User: The target is a TfoX/Sxy family protein from Phaeodactylibacter sp.: MALSQDYIDFLMDQLSGFGEVSYKKMFGGAGFYKDGVMFGGIMYDELHFKVDDETRPLYEERGMKPFAPGNKKTKGLPLYYCVPVEVVEDRDELARWASRALKAAKGGK

The starting minibinder is: SVEERLEKVIEEAYKAKAELLKKNGNKEYLSELQRYVDKAKEAKTEEEKEKALELLVDALEFLKMAISYMKQ

Here is the predicted structure of the unmutated complex.
Amino acid sequence: MALSQDYIDFLMDQLSGFGEVSYKKMFGGAGFYKDGVMFGGIMYDELHFKVDDETRPLYEERGMKPFAPGNKKTKGLPLYYCVPVEVVEDRDELARWASRALKAAKGGK
Amino acid sequence: SVEERLEKVIEEAYKAKAELLKKNGNKEYLSELQRYVDKAKEAKTEEEKEKALELLVDALEFLKMAISYMKQ
């Protein structure tokens, strides 16, 4: 499935309130960066953000699932969750959720 | 050392290639991953090695997510 440039452009516009965000296409999707740190990406045409233990309930209470459920024993990789569509459509909420994702990304090793 | 970290991440990249092959891996993904690995092997200065390491780590993290999505 090919990644749509129109979708990337849409997400970049929605993220404009978060600050200077850049992206890099890779492996059929795109990674989103701020301050040189990857905080999320597009996989299978859906936006995903990094989470930590503090933010995970925000996603789960909306029914979002992690990419690798059950891989909690090893702390090797940060978990990513699909971002709820109502958050993506609200620039102010998206900026807040992106900020939490960046913090989660910076907190990981 | 950066060299030791690069060697470990390159080893992880080859494990990810094996996982892609098991899942009838996309040839473009395999080639893309190899390009990141090649850049890491070609790096000469400490600065080049650090940059190649950062890029390969990000690429591998993203690829592992993509592979996990394929399993679901």

Where do they meet?

Reply: The binder's second and third helices lie against target strands bearing Met26, Tyr33, Met38, Met43, His48, Lys50 and Tyr80, and loops bearing Phe27, Tyr44 and Phe67. All structures and outcomes here are computed, not measured.

User: How does the binder substitution E32K alter recognition of the target?

Reply: Predicted recognition worsens. Binder Glu32, in helix 2, rests against target Met26 and Phe27 and hydrogen-bonds to the Phe27 backbone. Lysine reverses the charge, but this variant has no reliable placement, so its contacts are unknown.

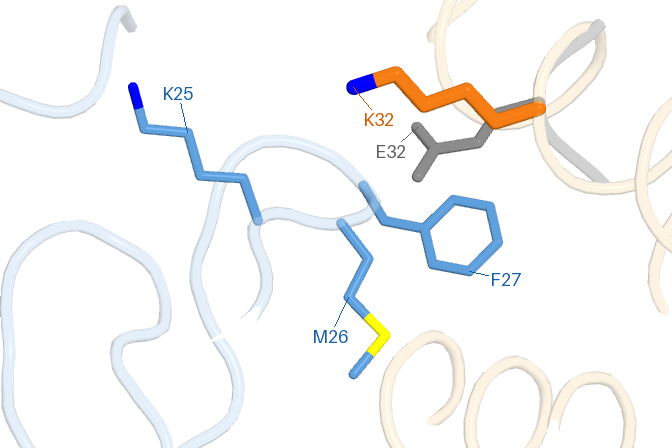
E32K overlaid on the earlier pose near target Lys25, Met26 and Phe27, with the old side chain gray, the new orange and the target blue. In every panel, a dashed line is a polar contact in that particular model; the text counts only contacts that most of the models share.

User: Does M70I do anything to binding at all?

Reply: Not really, it is predicted to be neutral. Binder Met70, in helix 3, only grazes target Tyr44, and isoleucine makes no consistent contact, so this position seems peripheral. The starting design remains the incumbent, the best so far.

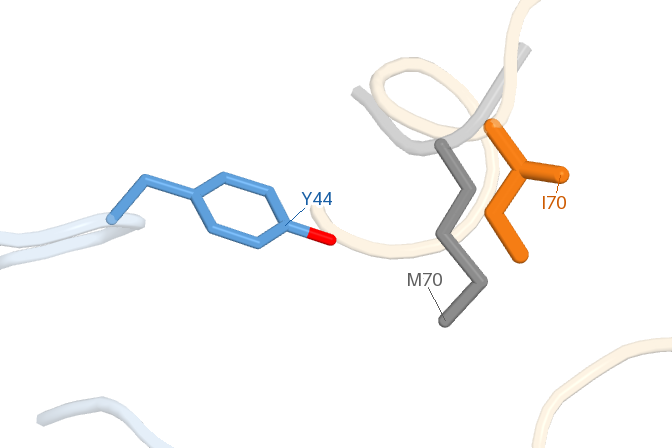
M70I beside target Tyr44.

User: Relative to the incumbent, is the E32W variant tighter or looser?

Reply: Much looser, by prediction, with no trustworthy pose. Tryptophan's bulky ring may be unable to reproduce the glutamate's hydrogen bond to the target's Phe27 backbone.

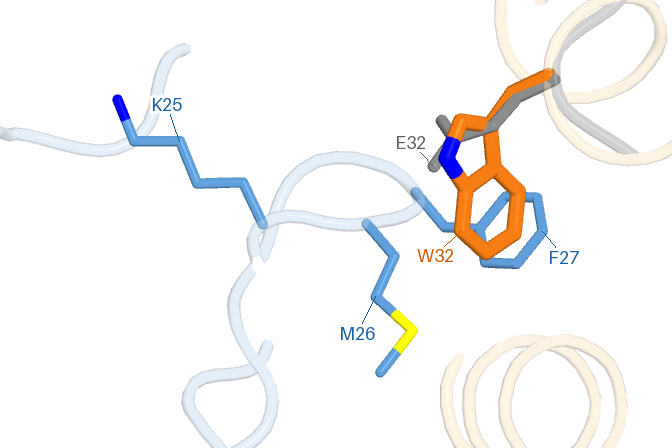
E32W overlaid on the earlier pose near target Met26 and Phe27.

User: Would E32V likely compromise the binder's hold?

Reply: Yes, the predicted hold weakens greatly, and the placement is uncertain. Valine is small, so excess bulk cannot be the whole problem here. It also lacks a polar group to offer the target backbone.

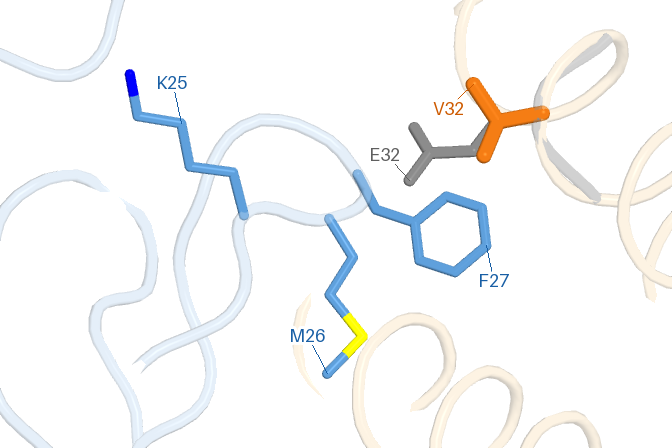
E32V overlaid on the earlier pose near target Met26 and Phe27.

User: Does A59E make this a weaker binder?

Reply: Yes, far weaker in the prediction. Binder Ala59, in helix 3, sits against target Phe27. No dependable pose emerges with glutamate, whose length and charge plausibly clash with that nonpolar ring.

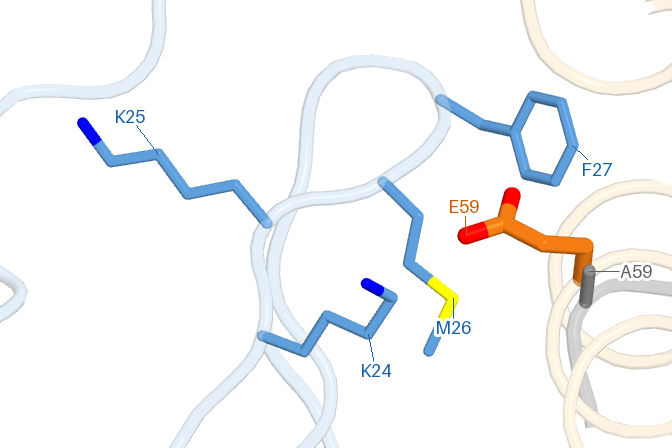
A59E overlaid on the earlier pose near target Lys24, Met26 and Phe27.

User: Does E32H give the target a stronger partner?

Reply: No, a weaker one is predicted, again without a settled pose. Histidine can form hydrogen bonds, but polarity alone apparently cannot replace glutamate beside the target's Phe27 loop.

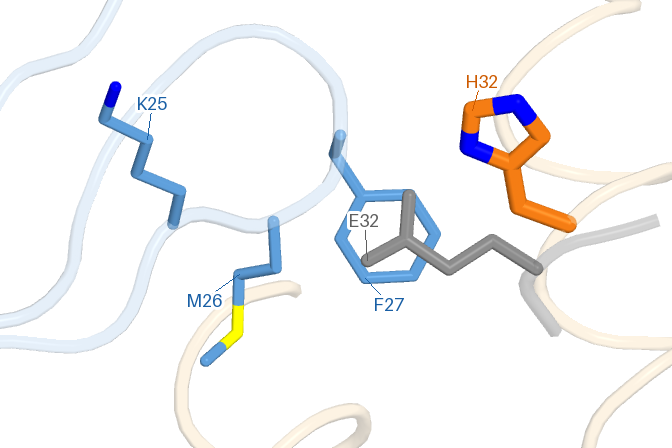
E32H near target Lys25, Met26 and Phe27.

User: How does E32F alter recognition?

Reply: Predicted recognition worsens sharply. An aromatic ring could in principle pair with target Phe27, but it gives up the glutamate's charge and hydrogen bond, and the modelled complex is too uncertain to show any replacement contact.

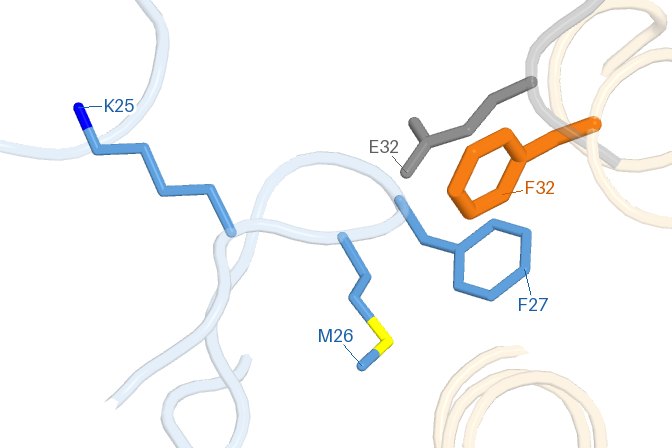
E32F near target Lys25, Met26 and Phe27.

User: Does F62M do anything to binding?

Reply: Yes, it greatly strengthens predicted binding, and this variant becomes the incumbent. Binder Phe62, in helix 3, covers target Met26, Gly29, Ala30 and Gly31 and touches Phe27 and Met43. Methionine keeps the first group but trades Phe27 and Met43 for Met38. Glycine and alanine leave a shallow floor on the strand, which a flexible side chain probably fits better than a rigid ring.

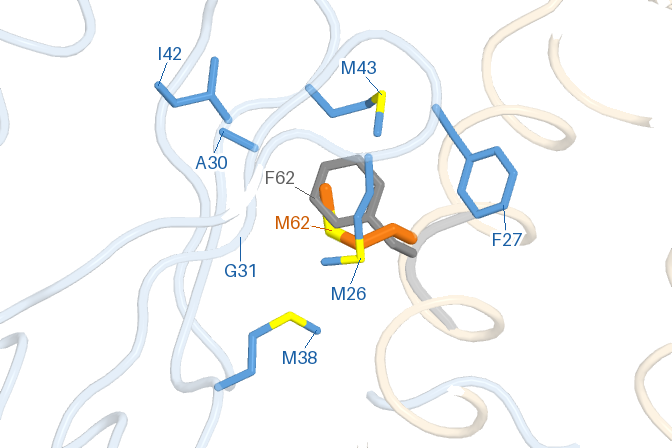
F62M among target Met26, Ala30, Gly31, Met38 and Met43.

User: Against the new incumbent, is E32L tighter or looser?

Reply: Far looser, as modelled, and its position on the target is unresolved. Leucine is near glutamate in size, which suggests that nonpolar contact with target Met26 and Phe27 is not enough.

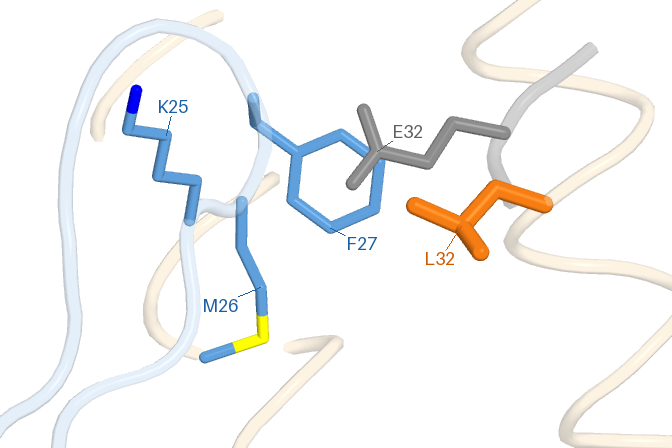
E32L near target Lys25, Met26 and Phe27.

User: Would E61G likely compromise the hold?

Reply: Unlikely; the predicted hold stays about the same, and the incumbent stands. Binder Glu61, in helix 3, forms a salt bridge with target Lys50 and a hydrogen bond with Tyr80. Glycine loses both, but the pose shifts, and binder Tyr36 gains a hydrogen bond to target Lys24 while binder Val57 meets target Leu77. Such gains may offset the losses.

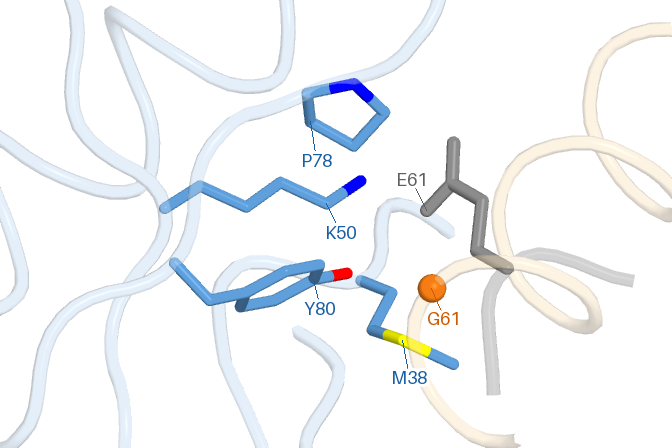
E61G near target Met38, Lys50 and Tyr80.

User: Does Y69F make this a weaker binder?

Reply: No, predicted binding is essentially unchanged, so tyrosine stays. Binder Tyr69, late in helix 3, touches target Met43, Tyr44, His48 and Phe67, hydrogen-bonding to Tyr44 and His48. Phenylalanine keeps only the packing with Tyr44 and Phe67, suggesting that the ring matters more than those bonds.

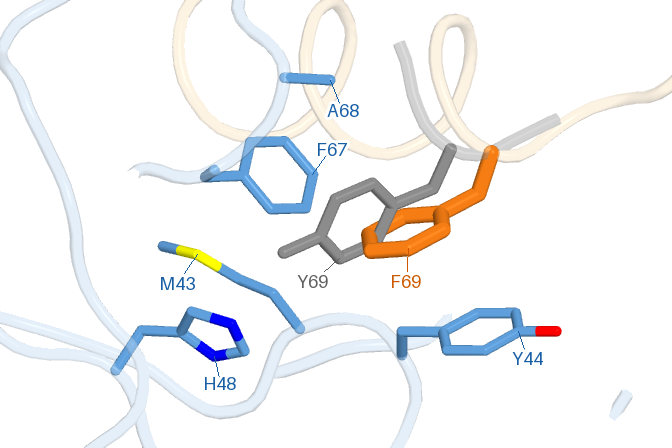
Y69F among target Met43, Tyr44, His48 and Phe67.

User: Does D58G give the target a stronger partner?

Reply: No, the prediction is a weaker one. Binder Asp58, in helix 3, hydrogen-bonds to target Tyr33 and lies against Met38. Glycine scarcely reaches either. Losing that bond probably costs binding, and glycine may also loosen the helix.

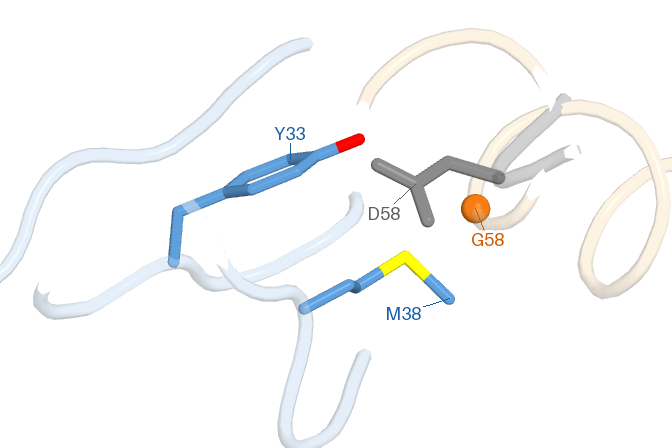
D58G beside target Tyr33 and Met38.

User: How does M65L alter recognition?

Reply: Predicted recognition improves, making this variant the incumbent. Binder Met65, in helix 3, contacts target Met43, His48, Phe67 and Tyr80. Leucine lets go of Tyr80 but keeps the rest, and binder Ser68 gains a hydrogen bond to the backbone of target Ala68. The more compact side chain may let the helix settle into this largely nonpolar patch.

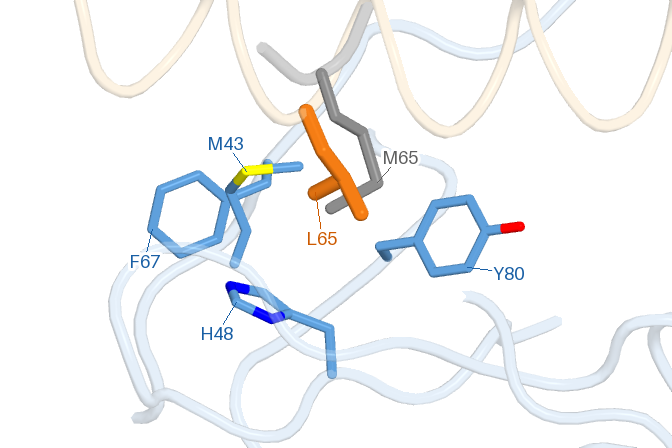
M65L among target Met43, His48, Phe67 and Tyr80.

User: Does D58I do anything to binding?

Reply: Yes, it greatly weakens predicted binding. Isoleucine touches target Met38 and Tyr80 but cannot hydrogen-bond to Tyr33. The pose shifts, and binder Tyr29 and Leu33 lose interactions with target Phe27. New polar contacts from binder Glu54 do not make up for it. Together with the glycine result, this suggests that aspartate helps position the binder.

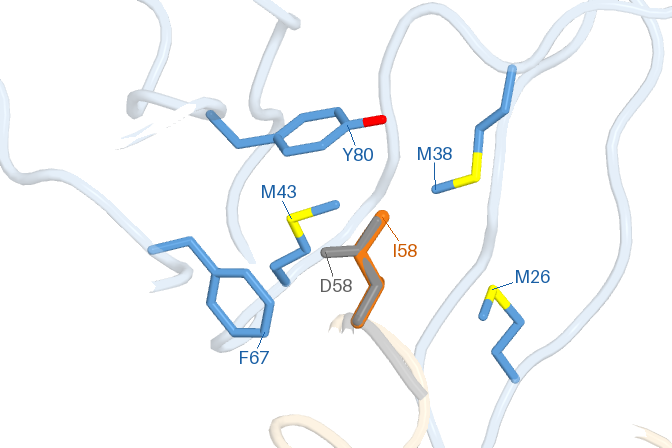
D58I near target Met38 and Tyr80, with the old binder overlaid on the new pose.

User: Is the K64Y variant tighter or looser than the incumbent?

Reply: Neither; predicted affinity is about equal, and lysine stays. Binder Lys64, in helix 3, just brushes target Ala68. Tyrosine reaches target Pro69, but binder Ser68 loses its hydrogen bond, perhaps an even trade.

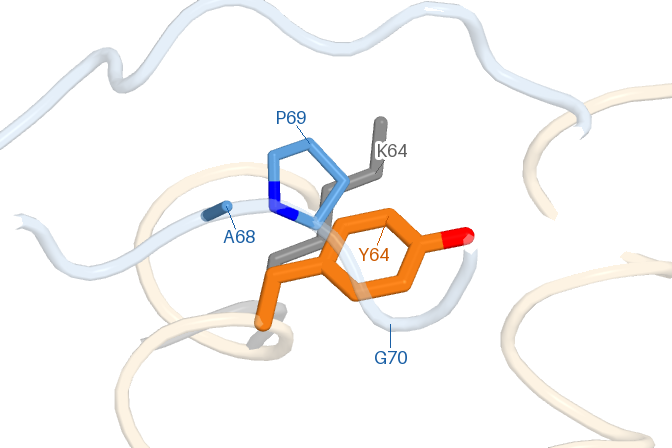
K64Y beside target Ala68, Pro69 and Gly70.

User: Would L63M likely compromise the hold?

Reply: Yes, severely, according to the prediction. Both leucine and methionine at this helix 3 position touch target Phe27. Elsewhere, binder Glu61 loses packing with target Leu79 and Tyr80, and binder Leu65 with target His48. These changes hardly explain so large a drop; leucine's branched shape may brace the site around Phe27.

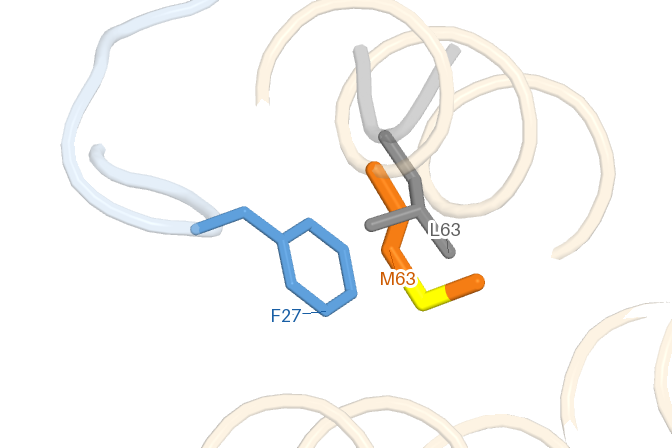
L63M beside target Phe27.

User: Does L65Q make this a weaker binder?

Reply: Yes, it is predicted to be weaker. Glutamine keeps leucine's contacts with target Met43 and Phe67, loses His48, and adds backbone hydrogen bonds to target Phe27 and Tyr44. Those bonds probably fail to repay the cost of burying a polar amide in a nonpolar patch.

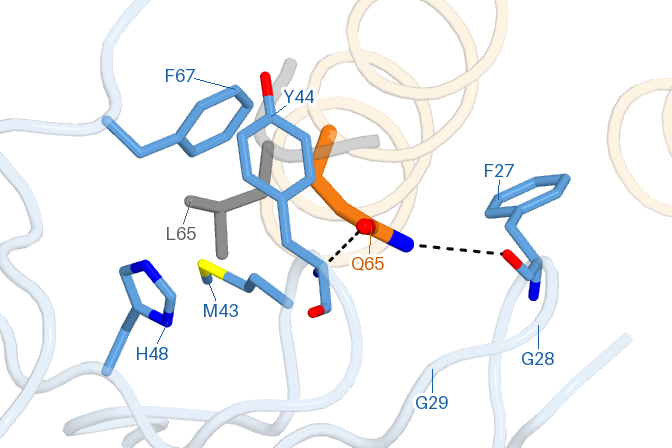
L65Q among target Phe27, Met43, Tyr44, His48 and Phe67.

User: Does E32Q give the target a stronger partner?

Reply: No, a much weaker one is predicted. Glutamine still touches target Phe27 and hydrogen-bonds to its backbone, though contact with Met26 and some helix 3 contacts disappear. Since it nearly matches glutamate in shape, the negative charge is probably what matters, perhaps by strengthening that bond. This would fit every replacement tried here.

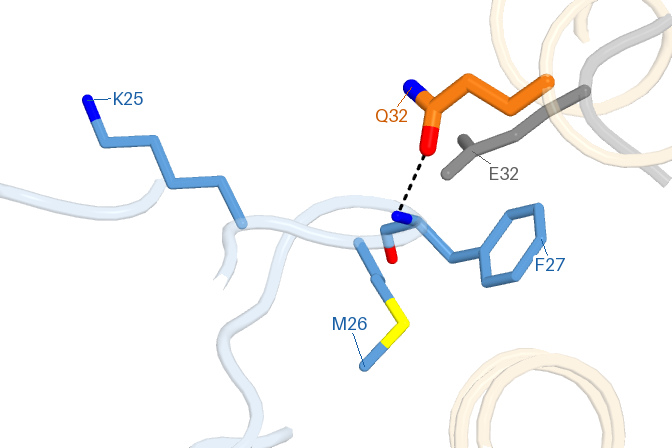
E32Q near target Lys25, Met26 and Phe27.

User: Which design comes out best overall?

Reply: The one carrying F62M and M65L, which has a confidently modelled interface and is predicted to bind far better than the start: SVEERLEKVIEEAYKAKAELLKKNGNKEYLSELQRYVDKAKEAKTEEEKEKALELLVDALEMLKLAISYMKQ

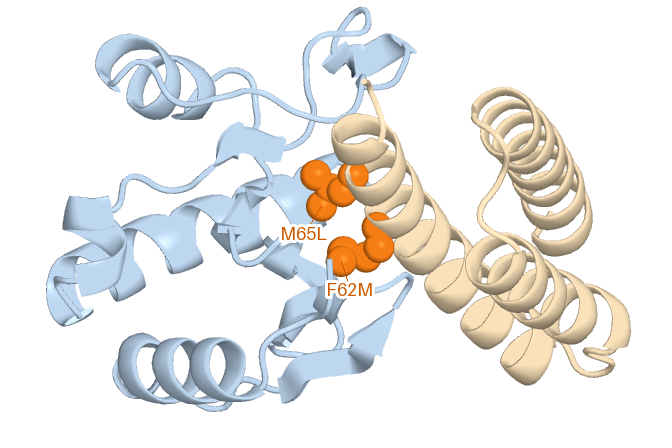
The final complex, with the target pale blue, the binder pale orange and the substituted side chains as orange spheres.

User: What does this target want from a binder?

Reply: The predictions favor enclosing target Phe27 with binder Tyr29, Leu33, Tyr36, Ala59 and Leu63, while binder Glu32 bonds to its backbone. Along helix 3, they favor aspartate at 58 for target Tyr33, flexible methionine at 62 over target Ala30 and Gly31, and leucine at 65 against target Met43, His48 and Phe67. Either tyrosine or phenylalanine serves at binder position 69, and positions 61, 64 and 70 each tolerate the substitution tried.

They disfavor losing the acidic side chains at binder positions 32 and 58, putting glutamate at 59 or glutamine at 65, and even the mild exchange of leucine for methionine at 63.